The target is a fatty acid-binding protein from Echinostomatoidea.

Target sequence: MTALIGEWEAVGHENLTAILAEIGTPEQVQRDVQGMRIRVTLDIQANEIFVRQSFDDKSFENTFVLGKEMQELTPDGRIVLATVTLESDIKLSHKQKHGFTETTIIRELVDDQMVTTFRIHDSTAKIYYKRIGDPQDTEKHFLHNVTDEDEEFEILSAEPE

Starting nanobody, numbered sequentially along the chain: QVQLVETGGGLVQAGGSLRLSCAASGSTSSIQAMGWFRQAPGKEREFVATINWIFGRAYYADSVKGRFTISRDNGKNMVYLQMHSLKPEDTAIYYCAARERQRGTGRITFDYWGQGTQVTVSS

Structure prediction before any mutation:
């Protein structure tokens, strides 16, 4: 139903280094990201949204219950409280709380591109994506399809050093 | 699936150093994070350190902060735990763990585990 469902490949970005610096990413990673192929897969079933973020041949996958605040391990390694909301068929809001800091991520369709906007403090970055296909290999990652059989370990909320 | 094999455990004097290694093999492309946990005799398994696989952000338990360093070598699918200033309290079986996906709306979970390597710190 939503126009954001799909597989997307980054074709450009603005100010990405500033956001990576704000979240404490090592300088080498900040440089390396400039040359990486970045892809995002979005898929929705029922009240859940699946997000796969790929950096070259590595991927990071999270599934969210829309509108529910829940713990998220971010691709950059933060443990945050996240709320993902589908605001319209063309706009997705993803808020992340880490201590007293809030990061907002807006994904929206502008013409035929998905534009993702990151904001933290006074910094803003954008990534521009073109659609490259439909979502693949997503079914097993929806929480209503996952059997909760593995041992859970709590990583206590920790401030980055 | 993913297999994890720990090496580097052993006997060491208090104040000494050890470096643990964990080799990941199998279908590793979706690993989000790797970490180290430990279990002392008669105690529950506890968190030691974790490292984000793609970007390298690390977190440490308070009891090891400043003494242990987790690192990774993405090209070799290896994670390391460098341990310094070891204390008898650090004696435990150390387990490597890997996280592939979220399994619920609660706590952060780990999907794959190694067999463990013994670290013994004598006084």
């Amino acid at each position: 139903m939503t126009a954001l469902i799909g597989e997307w490949e980054a074709v450009g970005h603005e100010n990405l280094t500033a956001i990576l610096a704000e979240i404490g990413t090592p300088e080498q990673v900040q440089r390396d990201v400039q040359g990486m192929r970045i892809r995002v897969t979005l898929d929705i079933q029922a009240n859940e949204i699946f997000v796969r973020q790929s950096f070259d041949d590595k991927s990071f996958e999270n599934t969210f219950v829309l509108g529910k605040e829940m713990q998220e391990l971010t691709p950059d390694g933060r443990i945050v409280l996240a709320t993902v909301t589908l605001e319209s068929d063309i706009k997705l809001s993803h808020k992340q709380k880490h201590g007293f800091t809030e990061t907002t991520i807006i994904r929206e369709l502008v013409d035929d591109q998905m534009v993702t906007t990151f904001r933290i403090h006074d910094s803003t970055a954008k990534i521009y994506y073109k659609r490259i296909g439909d979502p693949q290999d997503t079914e097993k990652h929806f929480l209503h399809n996952v059997t909760d059989e593995d041992e859970e370990f709590e990583i206590l909320s920790a401030e980055p050093e | 699936q993913v297999q994890l094999v720990e090496t580097g455990g052993g006997l060491v004097q208090a104040g000494g150093s050890l470096r643990l290694s964990c080799a990941a093999s199998g279908s590793t492309s979706s690993i989000q994070a790797m970490g180290w946990f430990r279990q002392a005799p008669g105690k529950e398994r506890e968190f030691v350190a974790t490292i984000n696989w793609i970007f390298g952000r690390a977190y440490y338990a308070d009891s090891v902060k400043g003494r242990f360093t987790i690192s990774r070598d993405n090209g070799k699918n290896m994670v390391y735990l460098q341990m310094h200033s070891l204390k008898p309290e650090d004696t435990a079986i150390y387990y490597c763990a890997a996280r592939e996906r979220q399994r619920g709306t609660g706590r952060i979970t780990f999907d794959y585990w190694g067999q463990g390597t013994q670290v013994t710190v004598s006084s």

Every structure and binding outcome here is a computed prediction, not a measurement.

We begin with N52I in the binder's CDR2, where N52 hydrogen-bonds to the backbone of target P75 and rests against G77. Computed against the starting design, the change is positive for binding and becomes our baseline. I52 keeps target G77 and reaches F60 and L73, so covering these hydrophobic side chains seems worth more than the hydrogen bond.

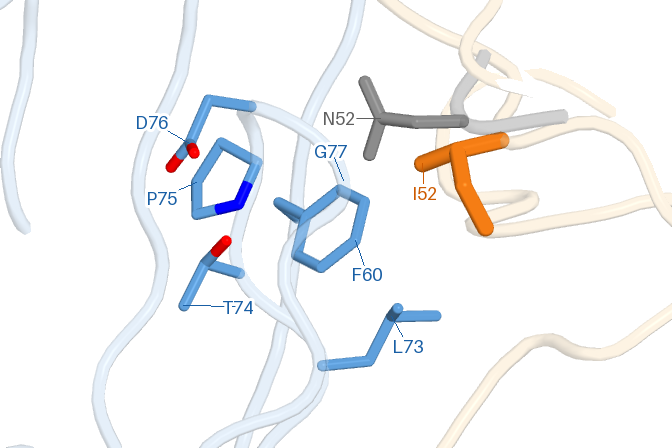
N52I beside target F60, L73 and G77, with the old side chain gray, the new one orange and target residues blue. The close-ups each come from a single predicted structure, whose polar contacts are dashed; the discussion ignores those that don't recur across predictions.

Next is T105R in CDR3, where T105 hydrogen-bonds to target K68 and lies against K68 and M70. The mutant's predicted binding is diminished, so we keep threonine. R105 touches target L143 instead, which may be poor compensation for letting go of K68.

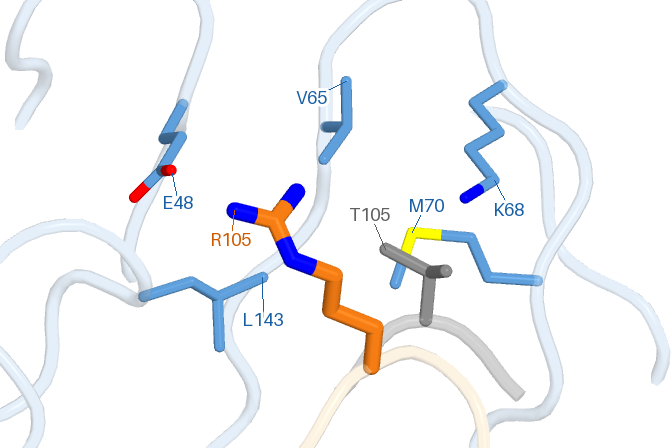
T105R near target K68, M70 and L143.

Now consider Y59A. This CDR2 tyrosine hydrogen-bonds to the backbone of target G77 and touches L156. If we made the change, binding would probably be about the same, and the baseline stays. A59 meets target I79 and P160, suggesting that the large ring is dispensable.

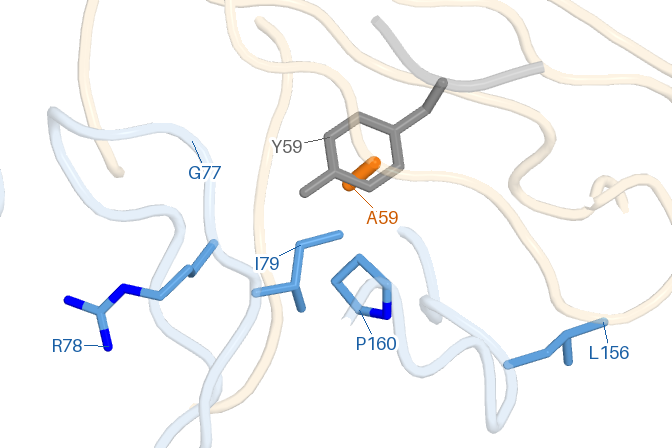
Y59A with target G77, I79, L156 and P160.

The next step is Q32E+R103K+D111Y. Q32, in CDR1, touches target F60 and hydrogen-bonds to N62 and the E61 backbone. In CDR3, R103 bonds to the target's T147 backbone and forms a salt bridge with D150, while binder D111 sits near that same acid. The computed result is strongly negative for binding, and we keep the baseline. No reliable pose emerges. A new negative charge beside target E61 could be responsible, but we cannot separate the changes.

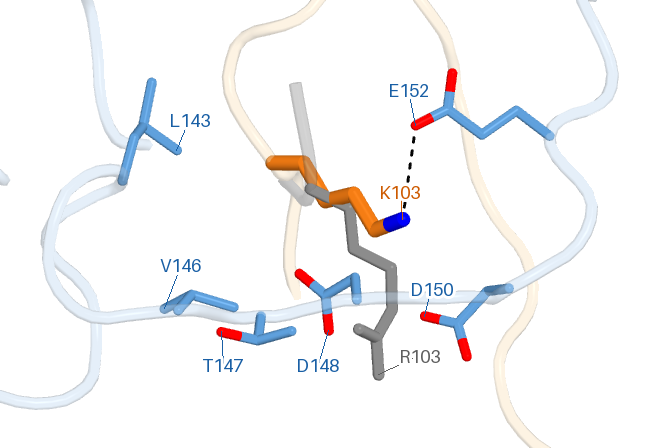
R103K near target T147 and D150.

In S29Y+Q32I+R57Q, Q32 changes along with S29, which pairs backbones with target S59, and R57, which bonds to the target's D76 backbone and touches G77. This mutant's predicted binding is greatly diminished, so we set it aside. It cannot be placed with confidence. Isoleucine lacks glutamine's hydrogen-bonding side chain, which is one possible cause.

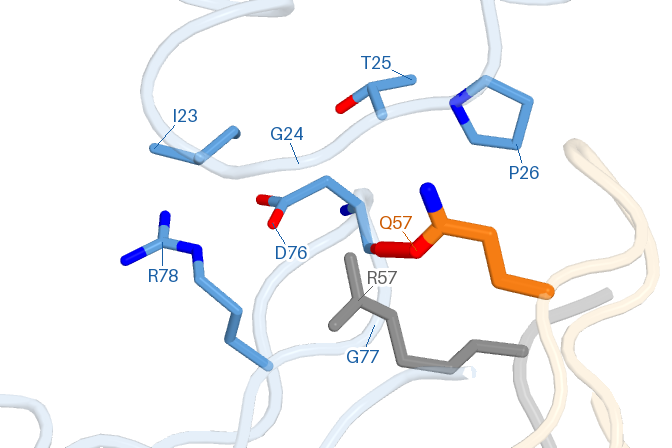
R57Q beside target D76 and G77.

T105G removes the side chain that meets target K68 and M70. With this change, binding would probably be compromised, so threonine stays. Glycine only grazes target K68, again suggesting that a hold on this residue matters.

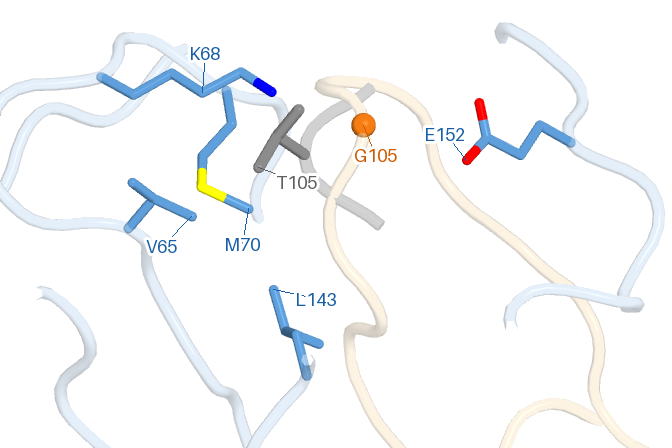
T105G with target K68 and M70.

Further along CDR3, F110R replaces a ring that rests on target I155. Against the baseline, it computes as strongly negative for binding and is dropped. No dependable complex is predicted, perhaps because a charge fits poorly where the ring provided hydrophobic packing.

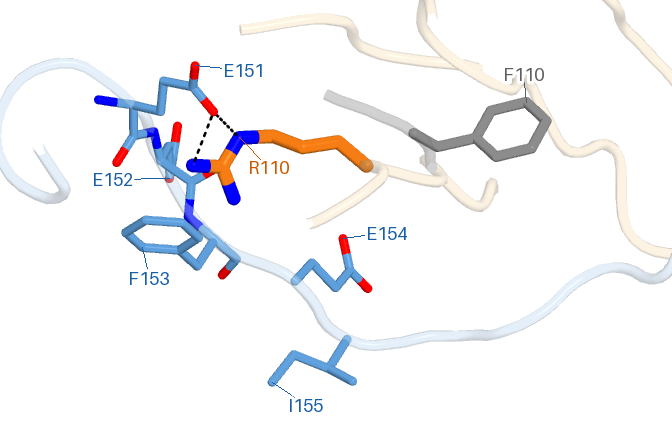
F110R near target F153 and I155.

Now take Q32K+R107F. Q32 has its contacts with target F60, E61 and N62, and R107 forms a salt bridge with target E154. The mutant's modelled binding is sharply diminished, and neither change is kept. The pose shifts, with K32 pairing with target E61 and F107 touching target E152, while I52 loses target F60. The new salt bridge apparently cannot repay what is lost.

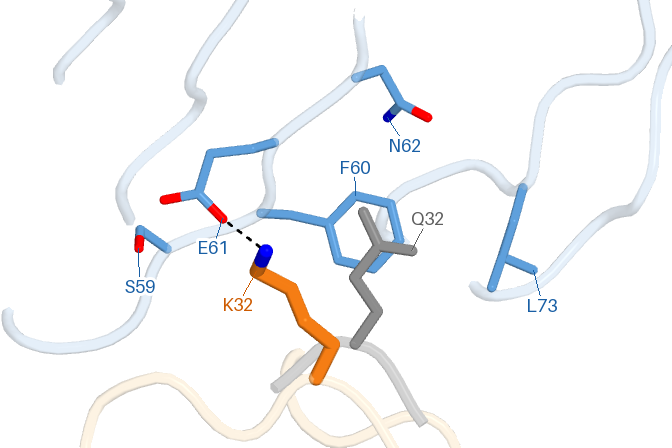
Q32K beside target F60, E61 and N62.

I52S+R99P+Q102T spans two loops. I52 covers target F60, L73 and G77; R99 brushes target N62 and L73; and Q102 touches target M70 and bonds to the Q71 backbone. If these changes were made, binding would probably be severely compromised, so the baseline stands. There is no trustworthy pose to inspect, though lost hydrophobic contact or a proline distorting CDR3 could contribute.

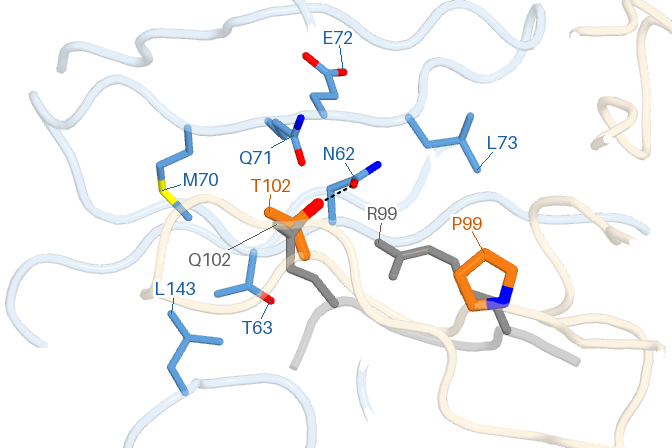
Q102T and R99P with target N62, M70, Q71 and L73.

R101N shortens a CDR3 side chain that lies against target H141. The computed effect is negative for binding, and we retain arginine. N101 touches target E61 instead, while binder R103 loses its bond to target T147 and binder T105 its packing on target K68. Arginine may help position the whole loop.

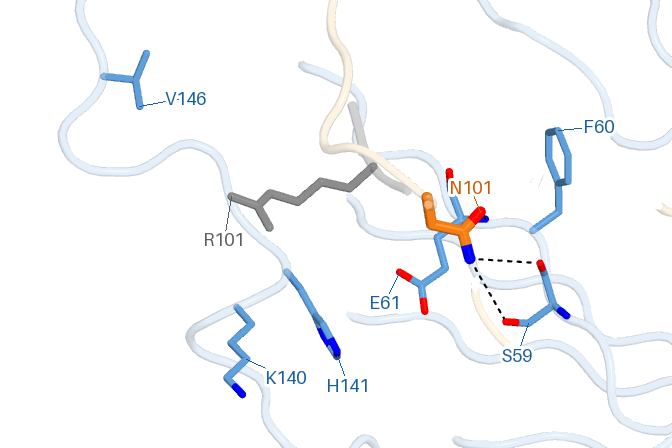
R101N near target E61 and H141.

Y59V+T105R revisits the tyrosine that meets target G77 and L156 and the threonine that meets target K68 and M70. The mutant's predicted binding is greatly enhanced, and it becomes the baseline. In a shifted pose, V59 nestles against target G77 and I79. R105 forms a salt bridge with target E48, touches V65 and L143, and makes a backbone hydrogen bond to K68.

Remember that T105R alone was unfavorable. Perhaps the compact valine permits a pose in which arginine finds a charge partner while still holding target K68. Without Y59V alone, we cannot divide the credit.

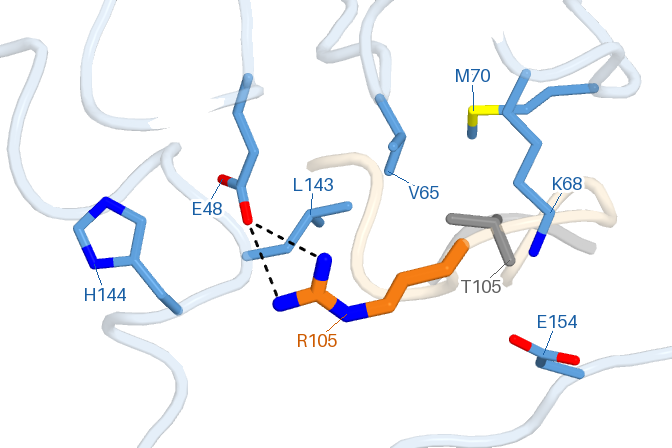
T105R with target E48, V65, K68 and L143.

Next, R99A removes a CDR3 side chain that now hydrogen-bonds to target N62. Were we to make it, binding would probably be badly compromised, so R99 stays. The variant has no convincing placement, suggesting that this arginine anchors the interface or supports the loop's shape.

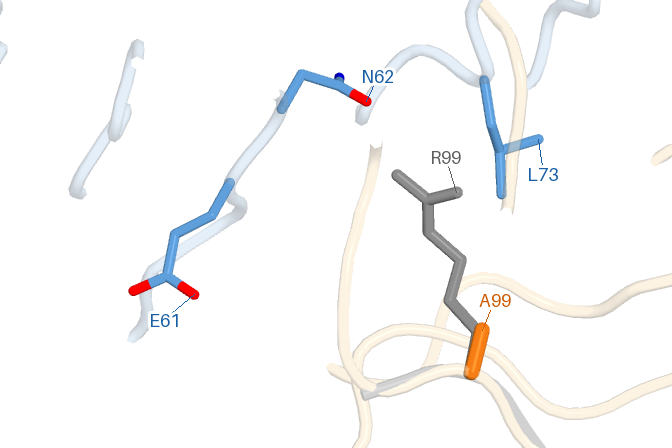
R99A laid onto the earlier design's pose, near target E61, N62 and L73.

In S29F+I52N+R107L, S29 starts without a steady contact, I52 touches target F60, L73, P75 and G77, and R107 touches target Q71 and L156. The combination computes as negative for binding and is not carried forward. The pose moves: F29 makes a backbone hydrogen bond to target K58, and L107 lies along target Q71 and E152 through E154. N52 regains the target's P75 backbone but gives up F60 and L73, a plausible cost given our first step.

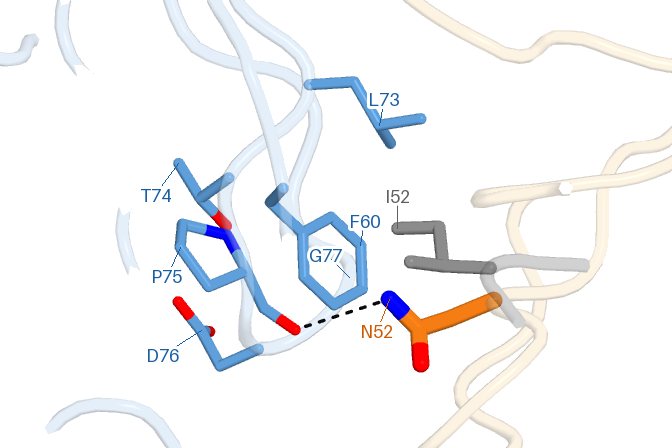
I52N beside target F60, L73, P75 and G77.

G104D puts an acid in CDR3 where glycine lightly brushes target M70, L143, E152 and E154. Predicted binding is diminished in this mutant, so glycine remains. D104 skims only target M70 and L143, and binder F47 loses target I79. Repulsion from the target's glutamates is possible, as is a need for glycine's flexibility.

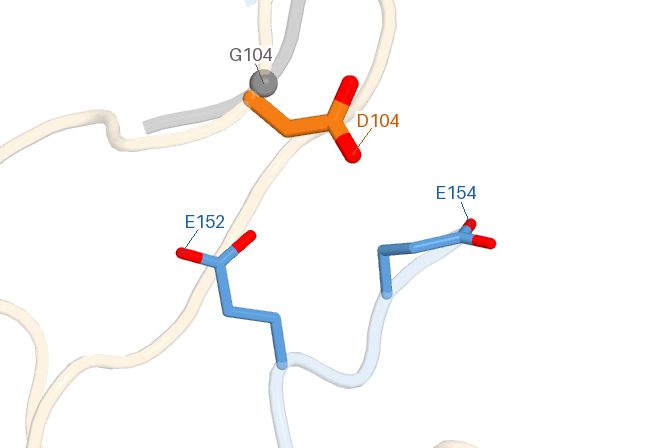
G104D near target E152 and E154.

Now comes I54L+R57L+R107L. I54 touches target F55, K58, S59, F60 and P75. R57 bonds to the target's G24 and D76 backbones and touches P26, D76 and G77, while R107 meets target Q71 and L156. With these changes, binding would probably be improved, and we adopt them as the baseline. L54 keeps target F55, K58 and S59; L57 rests on target P26 and D76; and L107 meets target Q71 and S157. Leucine may supply packing without the cost of partly burying arginine's charge, but no single change can claim the gain.

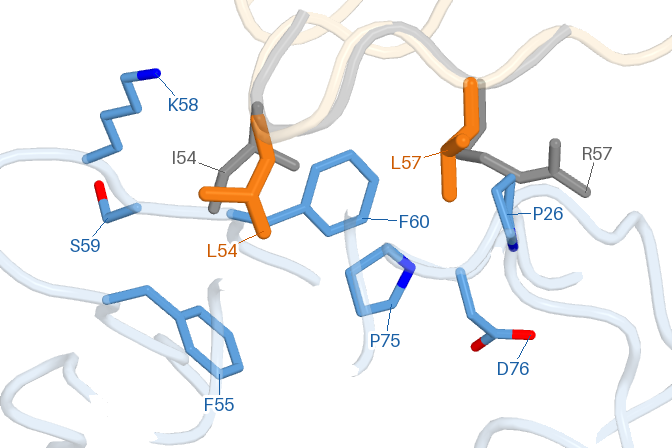
I54L and R57L with target P26, F55, K58, S59 and D76.

A58L+G104R enlarges two small residues: A58 grazes target G77, and G104 grazes target M70, L143 and I155. Computed against the baseline, the pair is strongly negative for binding, and we discard it. Both new residues keep the same faint contacts, though R105 loses its backbone bond to target K68. The contacts do little to explain so large a drop.

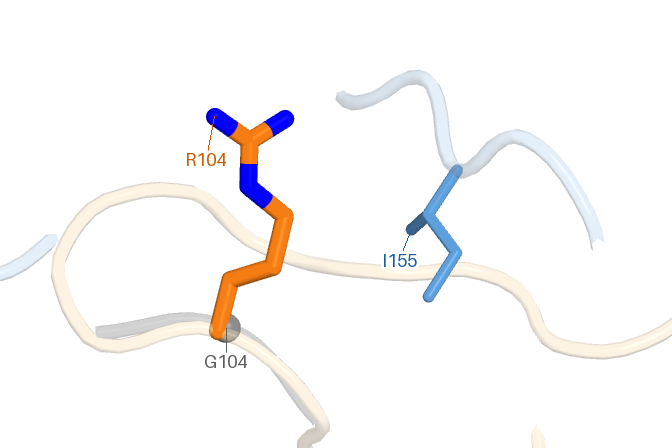
G104R near target I155.

The best design therefore carries N52I+I54L+R57L+Y59V+T105R+R107L. Its modelled interface is confident, and its predicted binding is far better than at the start.

Final sequence: QVQLVETGGGLVQAGGSLRLSCAASGSTSSIQAMGWFRQAPGKEREFVATIIWLFGLAVYADSVKGRFTISRDNGKNMVYLQMHSLKPEDTAIYYCAARERQRGRGLITFDYWGQGTQVTVSS

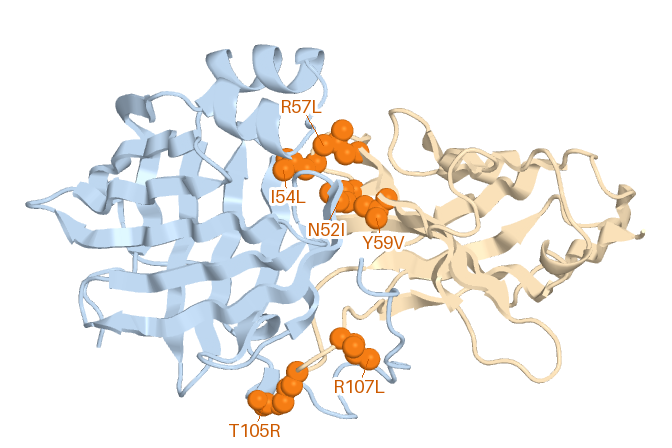
The final complex, with the target pale blue, the binder pale orange and side chains that differ from the start as orange spheres.

So what does this target want? In CDR2, the predictions favor aliphatic side chains: isoleucine at 52 against target F60 and L73 and, as parts of combinations, leucines at 54 and 57 and valine at 59 by target I79. In CDR3, they favor keeping R99 at target N62 and R101 at target H141, and they accommodate leucine at 107. Arginine at 105, reaching target E48, is favored in company with V59 but not alone.

The predictions also lean toward keeping Q32 against target F60 and E61, although it is only ever changed alongside other residues. They discourage a charge in place of binder F110, a return to a polar residue at 52, charged replacements for G104, and changes that loosen CDR3's hold on target K68.